An antibody Fv against a winged helix-turn-helix regulator

The surface this antibody covers is a short helix, the loop that follows it and a stretch near the end of the chain, mixing charged side chains with small hydrophobic patches. It belongs to a winged helix-turn-helix transcriptional regulator from Amycolatopsis. Every structure here is computed, and every verdict on binding comes from a prediction, not a measurement.

Target: MYRHLAARVESGELASNTPLPSERRLATDYGVSLGTARHAIRLLSYHGLVKTIRSKGTYVAERLSLRSEAKEVDHG

Starting Fv: VH: EVQLVESGGGLVQPGGSLRLSCAASGFTFSNYSMVWVRQAPGKGLEWVAFIKYVLGFTYYADTMKGRFTISRDNSKNTLYLQMNSLRAEDTAVYYCTRNNGGYALFAVWGQGTLVTVSS VL: DIQMTQSPSSLSASVGDRVTITCSASSSVNNVYWYQQKPGKSPKPWIYRTSNLHSGVPSRFSGSGSGTDFTLTISSLQPEDFATYYCQHVKNIKYTFGQGTKVEIK

The predicted pose of the binder on its target:
């Protein structure tokens, strides 16, 4: 579960600042326990791939350096 | 200046092997996922391989699986593509590109290195 | 796997013409990305997440679409817009490019 979600974030398949499905839905989709899904999401957060926003849920993290560098590519 | 420079291309016989290198500069290489993309002469773009920056797991296009190996050496700021069992259809310019994720995907490209597989 | 089909494969148009390039996915996708490539050069990122222009991309370019059908439009073609344009998508950690659309001036 963790490895696949992390790859979907890093590959750009899951866009920056978009919500993840709930822990329960992810557990169902990946065929794992709720506790396993929670652990995977905590590990994603530890690596800076996602962030939790109170009352809104867990989102794919936006890396400000990537945003600035994309703009710079057009000028470089 | 952010820069990627590929090297190691050349002429090789079918069944042969070749290792491509991509030297990265102007950014923190260890913080980026990296990609190989190829383009056969006069043809379109084709994804080859992807390597993550967190834990370094690798992913391949189905047609390259088992023959090509992407790897990285963060201490040398270098990306590699080991190509084995080369075929005529592997003839292409091979590009190194930096993956900016869901913001821009393939944002920075090298100039490419030509691989020619000919009997 | 998702296949991306661009149409047309090539086109000729006059300076000032409105040009539309389509990208069709074999099944529904969330976003497409566009790249511009000039002869002898590496591709450049052009449009990200369907409709967002990369920095420095002229405002005459636009992107739109959803589901399976996406477009890149040039409102008034300029001489510097001669290039091949590729659409791209990523799903299940697999990247797929369209076959490209070559834009030439009449």
């Amino acid at each position: 579960m963790y490895r696949h979600l992390a790859a979907r974030v890093e590959s750009g398949e899951l866009a920056s600042n978009t919500p993840l499905p709930s822990e329960r839905r992810l557990a169902t989709d990946y065929g794992v326990s709720l506790g396993t899904a929670r652990h995977a999401i905590r590990l994603l957060s530890y690596h800076g791939l996602v962030k939790t926003i109170r009352s809104k849920g867990t989102y794919v993290a936006e890396r400000l350096s990537l945003r600035s560098e994309a703009k710079e590519v057009d000028h470089g | 200046e952010v820069q990627l420079v590929e090297s190691g291309g050349g002429l090789v016989q079918p069944g042969g092997s070749l290792r491509l290198s991509c030297a990265a500069s102007g950014f923190t290489f260890s913080n980026y996922s990296m990609v190989w993309v190829r383009q056969a002469p006069g043809k379109g773009l084709e994804w080859v391989a992807f390597i993550k920056y967190v834990l370094g797991f690798t992913y391949y296009a189905d047609t390259m699986k088992g023959r090509f190996t992407i790897s990285r050496d963060n201490s040398k700021n270098t990306l590699y593509l080991q190509m084995n069992s080369l075929r005529a259809e592997d003839t292409a310019v091979y590009y190194c590109t930096r993956n900016n994720g869901g913001y821009a995907l393939f944002a920075v490209w090298g100039q490419g290195t030509l691989v020619t597989v000919s009997s | 796997d998702i296949q991306m089909t661009q149409s047309p494969s090539s086109l000729s148009a006059s300076v000032g013409d409105r040009v539309t390039i389509t990208c069709s996915a074999s099944s529904s996708v969330n976003n497409v990305y566009w790249y511009q490539q000039k002869p002898g050069k590496s591709p450049k990122p052009w449009i990200y997440r369907t409709s967002n222009l990369h920095s420095g991309v002229p405002s005459r370019f636009s992107g739109s679409g959803s589901g399976t059908d996406f477009t890149l439009t040039i409102s008034s073609l300029q001489p510097e817009d001669f290039a091949t344009y590729y659409c791209q998508h990523v799903k299940n950690i697999k990247y797929t490019f369209g076959q490209g659309t070559k834009v030439e001036i009449k």

Binder residues are marked HC (heavy chain) or LC (light chain), and unmarked residues belong to the target. Numbering is sequential along each chain. Each design is built on the best so far, the working design, and compared with it.

1. The first changes are HC V54->I and HC L55->E. The valine touches E10 and H47 and hydrogen-bonds to E10 through its backbone, while the leucine grazes Y2. The predicted outcome for binding is a decline. Neither new residue holds a steady contact, and HC N99 loses its bond to the E10 backbone. Extra bulk or charge may unsettle this loop, and both are dropped.

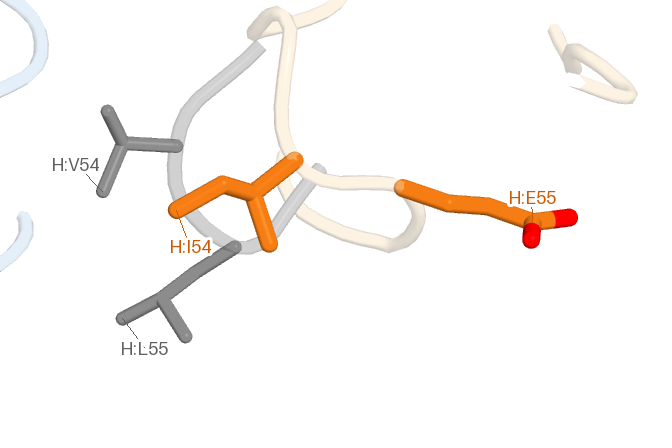
HC V54->I and HC L55->E, with no target residue near enough to draw; in the close-ups, old side chains are gray, new ones orange and target residues blue. Dashes in these pictures mark polar contacts in a single prediction; the discussion ignores those that don't recur across predictions.

2. HC N31->F replaces a residue whose backbone bonds to R63, and HC R98->Y removes a salt bridge with E69. The model suggests that affinity ends up far lower. No reliable pose emerges, so blaming the lost charge pair is only a guess.

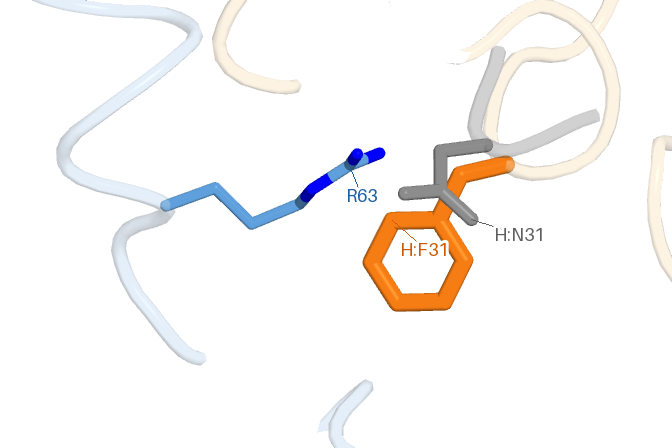
HC N31->F beside R63.

3. HC L55->E is now paired with LC K91->R, at positions that brush Y2 and E13 respectively. In predicted binding, this is a large step backward, with no dependable pose. The glutamate is common to this design and design 1, which makes it a suspect, though it is never tested alone.

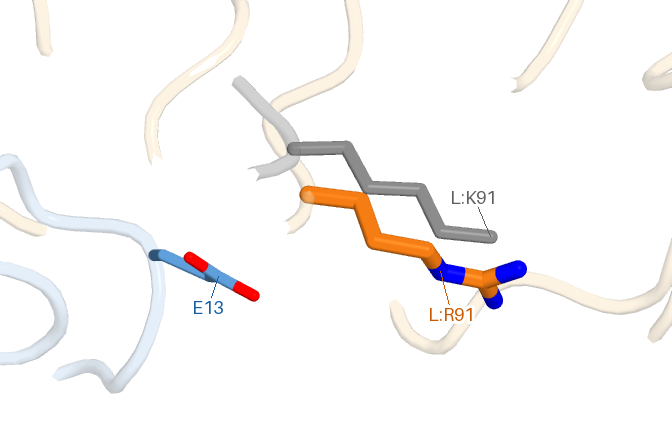
LC K91->R beside E13.

4. Next come HC S33->R, where the serine hydrogen-bonds to E10, and HC A104->G, where the alanine skims A70. The computed outcome is a steep decline, and the model cannot place the antibody confidently. Arginine might seem a natural partner for E10, but it may be too long for this spot. The starting Fv remains the working design.

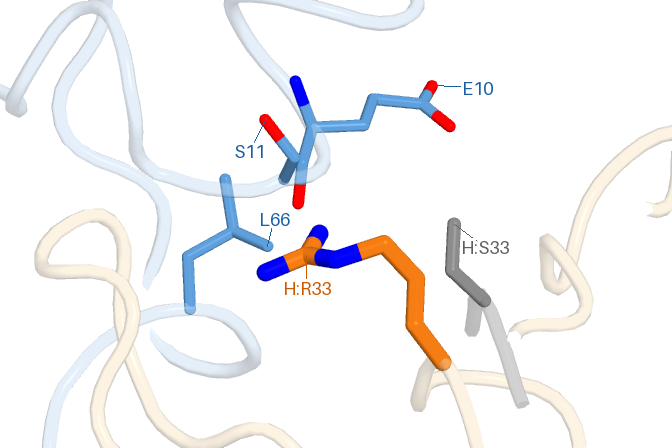
HC S33->R with E10, S11 and L66.

5. HC K52->T changes a lysine that lies against A7 and E10 and forms a salt bridge with the latter. HC Y53->F trims the hydroxyl from a ring resting on E10. The model puts affinity higher than before. The pose shifts, and both residues keep their packing, with the HC F53 backbone still bonded to E10. HC S33 switches its bond to the E10 backbone, HC Y103 bonds to S16, and LC I93 reaches H4. A close fit around E10 may matter more than pairing its charge. Both substitutions enter the working design.

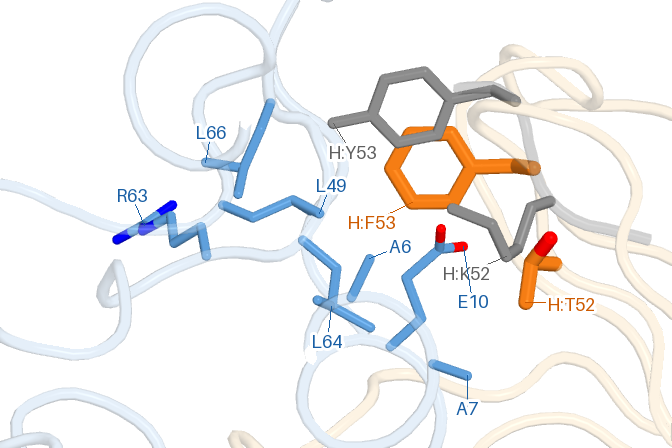
HC K52->T and HC Y53->F among A6, A7, E10, L49 and R63.

6. HC V54->N and HC F57->Y add polar groups where the valine touches H47 and L49 and the phenylalanine lies on R3. For predicted binding, this is neither a gain nor a loss. The asparagine keeps the backbone bond to E10 and trades its packing for a hydrogen bond to Y2, perhaps an even exchange. The tyrosine stays on R3. Like any tie, this leaves the working design unchanged.

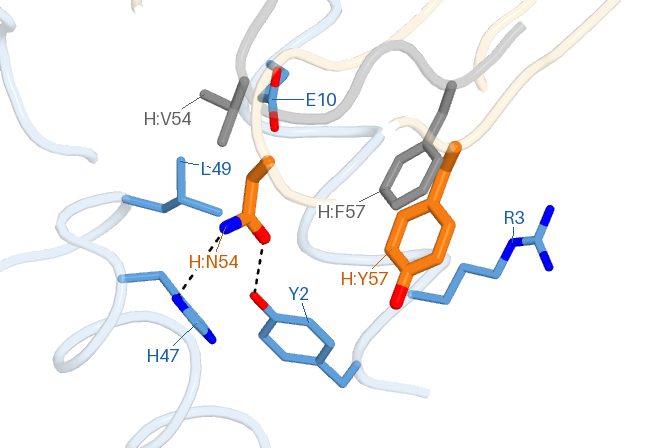
HC V54->N and HC F57->Y with Y2, R3, E10, H47 and L49.

7. Two aromatics go in, HC N31->W and HC G101->F. The asparagine only skims L64, R67 and E69, and the glycine lies loosely by V9 through G12 and L64. The expected outcome is no real change. The tryptophan meets R67, and the phenylalanine settles against V9, L49, A61 and R63. Losses nearby, including the HC Y103 bond to S16, may cancel the added packing.

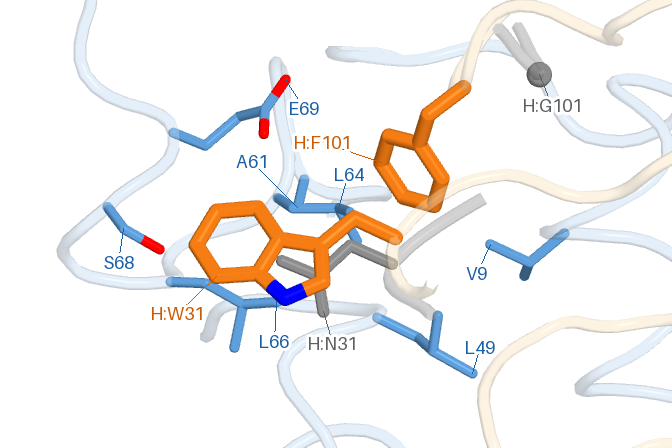
HC G101->F and HC N31->W with V9, L49, A61, L64 and E69.

8. HC Y103->F alters a residue whose backbone bonds to S16, and LC N30->D one that bonds to the E13 backbone. The model leaves affinity about where it was. The phenylalanine rests on S16 and L66, the aspartate hardly reaches E13, and HC G102 also loses its bond to S16. These bonds appear dispensable, or the new packing makes up for them.

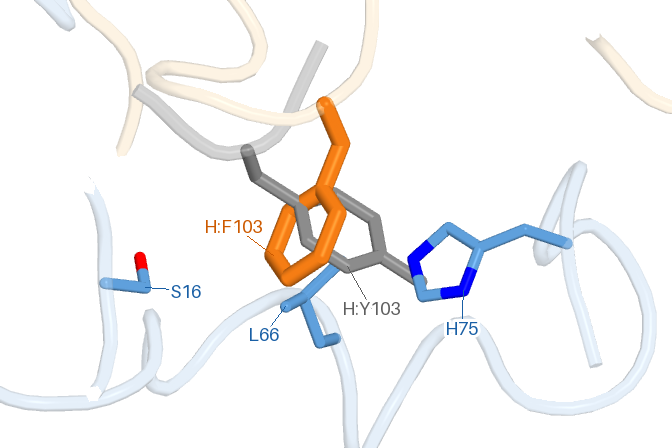
HC Y103->F with S16, L66 and H75.

9. HC R98->N replaces an arginine that now only grazes G76, and HC G102->L a glycine bonded backbone to backbone with S16. In predicted binding, the pair is level with the working design. The pose moves, bringing the leucine onto E62, HC F27 and HC Y32 onto L66, and HC T28 into a bond with E69. With its salt bridge already gone, the arginine probably has little to lose.

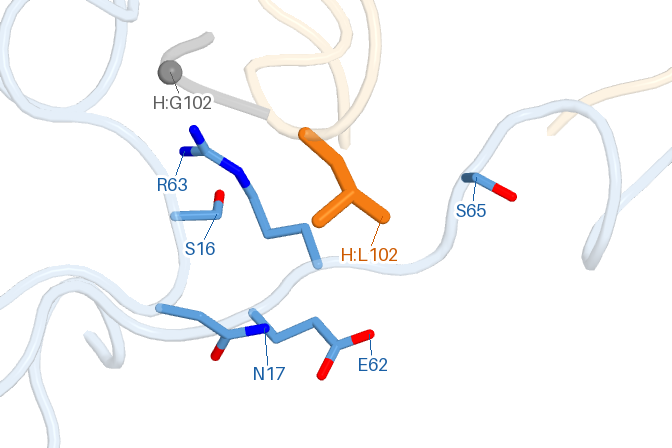
HC G102->L with S16, N17, E62, R63 and S65.

10. The next changes are HC N99->V, removing hydrogen bonds to the backbone of E10 and S11, and HC G101->N, at the glycine loosely flanking that stretch and L64. The predicted outcome is an improvement. In a shifted pose, the valine makes only glancing contact, while the new asparagine lies against R63 and L64 and bonds to the L64 backbone. HC S33 regains the E10 side chain, and HC F57 reaches Y2. The bond to L64 may help, but the two substitutions cannot be separated. Both are carried forward.

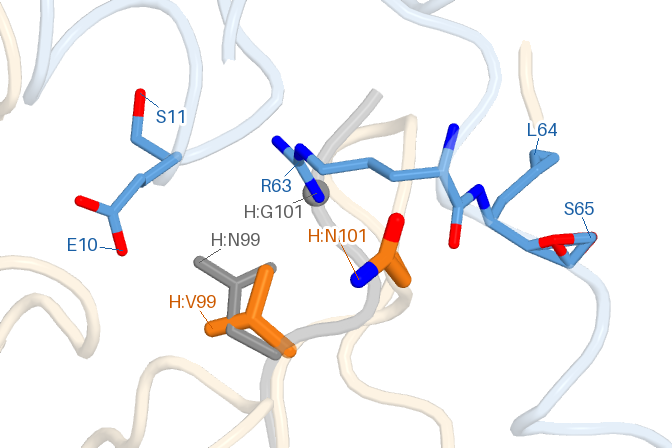
HC N99->V and HC G101->N with E10, S11, R63, L64 and S65.

11. HC S33->A and HC N101->R replace the residues bonded to E10 and the L64 backbone. The model suggests that affinity holds steady. The alanine packs against E10, and the arginine touches L64 and D74 while bringing its positive charge close to R63. Neither hydrogen bond looks essential, so the asparagine's bond alone may not explain design 10.

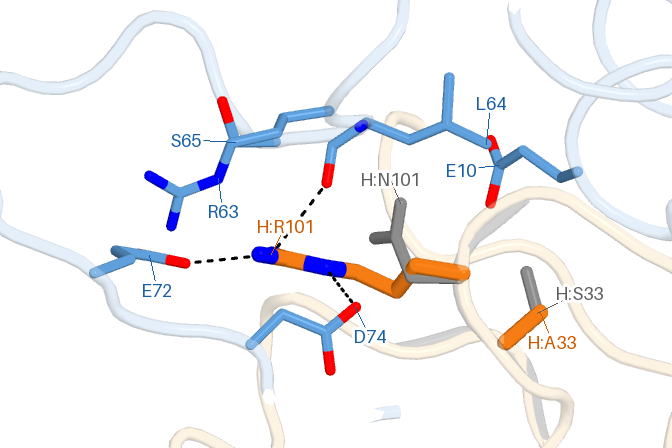
HC S33->A and HC N101->R with E10, R63, L64 and D74.

12. HC N31->S changes a residue with no lasting contact, and HC S33->L again removes the bond to E10. Predicted binding neither gains nor loses. The new serine stays free, while the leucine covers E10 and S11 as HC F50 lets go of E10. HC position 33 seems able to swap a hydrogen bond for uncharged packing.

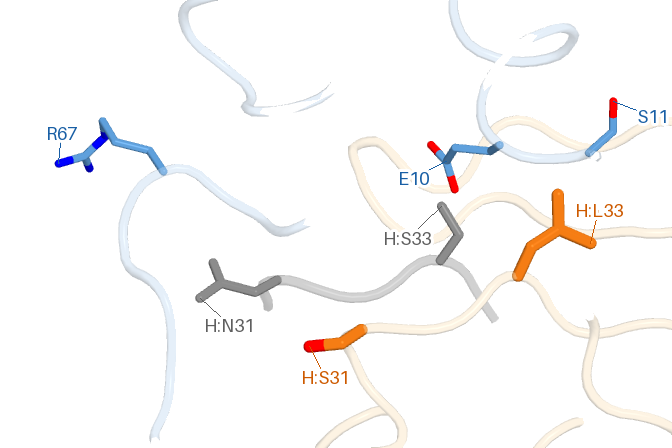
HC S33->L and HC N31->S with E10, S11 and R67.

13. HC G26->A and HC A107->Q change two residues with no steady hold on the target. The computed outcome is no change. Neither replacement finds a partner, which probably explains the tie.

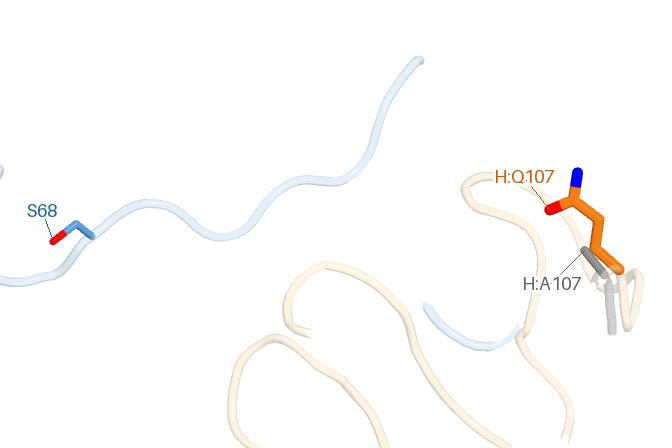
HC A107->Q near S68.

14. HC T28->Y enlarges a residue with no stable contact, and HC Y103->F returns at a position now just brushing G12 and A15. The model leaves affinity much as before. The tyrosine reaches E72, HC Y32 bonds to D74, and the phenylalanine stays marginal. Extra contact with the target's tail seems to buy little.

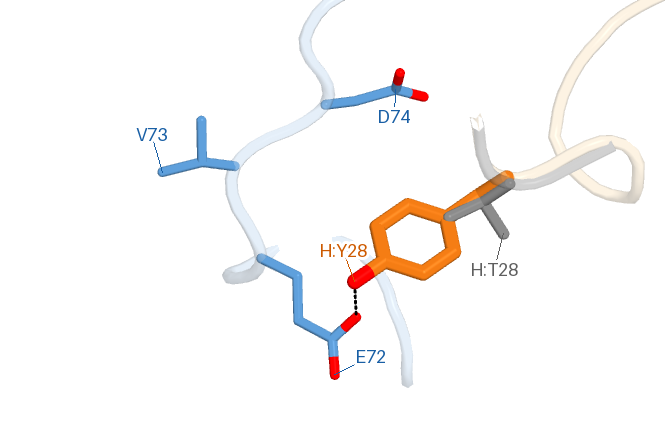
HC T28->Y with E72, V73 and D74.

15. LC K91->L changes a lysine that grazes E13, and LC Y95->R a tyrosine that lies on S11 and bonds to its backbone. In predicted binding, this is a large step back. The leucine remains peripheral, and the arginine bonds to S11 without the ring's packing. The pose shifts, parting HC S33 from the E10 side chain, HC F50 from E10 and HC V54 from H47. Losing the ring is a plausible cause, although both designs that alter LC K91 fare badly.

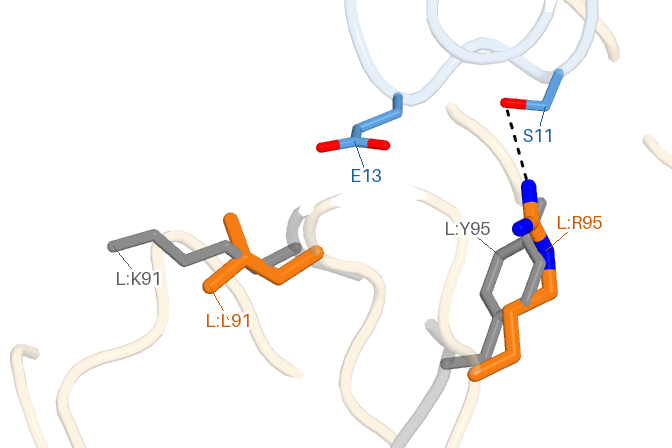
LC Y95->R and LC K91->L with S11 and E13.

16. The binder takes HC G102->I, at the glycine bonded to S16, and HC V108->Y, at a valine with no steady contact. The predicted outcome is a sharp decline. The isoleucine turns to L66, E69 and A70, the tyrosine skims E72, and the pose shifts with the same losses at E10 and H47. Leucine is tolerated at HC 102 in design 9, so size alone is an unlikely cause. Branching near the backbone, the added tyrosine or the changed loop around them could be responsible.

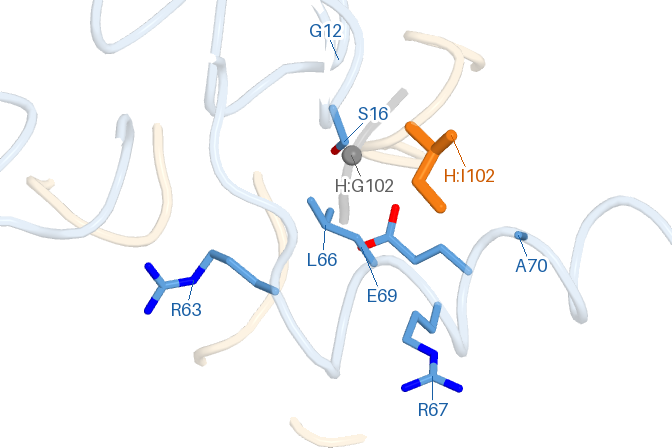
HC G102->I with G12, S16, L66, E69 and A70.

17. HC N31->D adds charge at a position out of steady contact, and LC V90->Y enlarges a residue resting on E13. The model suggests much lower affinity. The aspartate finds no partner and the tyrosine stays on E13, but the pose shifts and sheds the same heavy-chain contacts. Since HC 31 accepts tryptophan and serine, crowding by the tyrosine or the added negative charge may be to blame.

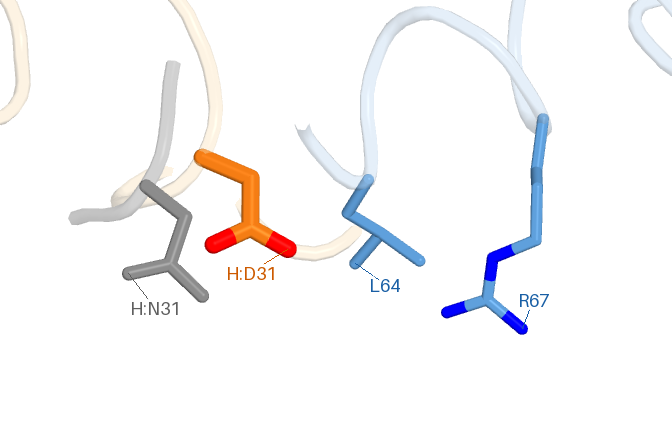
HC N31->D with L64 and R67.

The best design overall is design 10, carrying HC K52->T, HC Y53->F, HC N99->V and HC G101->N. Its predicted binding is far better than that of the starting Fv, with moderate confidence in the modelled interface.

Final Fv: VH: EVQLVESGGGLVQPGGSLRLSCAASGFTFSNYSMVWVRQAPGKGLEWVAFITFVLGFTYYADTMKGRFTISRDNSKNTLYLQMNSLRAEDTAVYYCTRVNNGYALFAVWGQGTLVTVSS VL: DIQMTQSPSSLSASVGDRVTITCSASSSVNNVYWYQQKPGKSPKPWIYRTSNLHSGVPSRFSGSGSGTDFTLTISSLQPEDFATYYCQHVKNIKYTFGQGTKVEIK

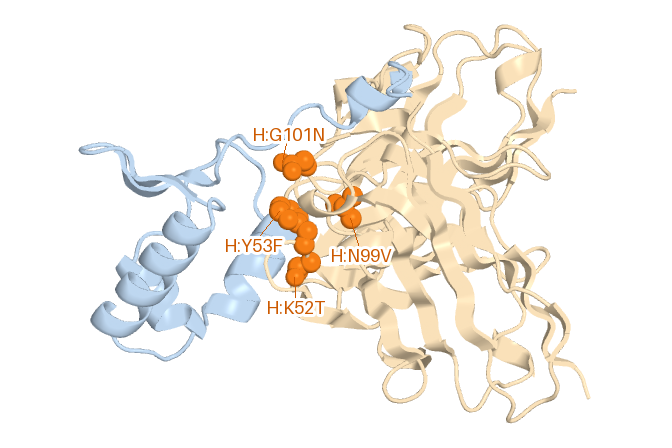
The final complex, with the target pale blue, the binder pale orange and the side chains that differ from the start as orange spheres.

The predictions favor a snug, largely uncharged surface around the target's E10 and S11. It comprises serine, alanine or leucine at HC 33, threonine at HC 52, and aromatic rings at HC 50, HC 53 and LC 95. Beside it, HC V54 covers H47 and L49, while HC L55, HC F57 and HC Y59 line Y2, R3 and A7. LC V90 rests on E13, which also bonds to the backbones of LC N92 and LC I93. HC G102 meets the S16 backbone, and HC N101 reaches R63 and L64, though that position accepts other side chains.

The predictions give no reward for simply adding contacts with the tail. They argue against arginine at HC 33 or LC 95, glutamate at HC 55, isoleucine at HC 102, a bulky ring at LC 90 and changes to LC K91. Each of these warnings comes from paired substitutions, so none is pinned to a single residue.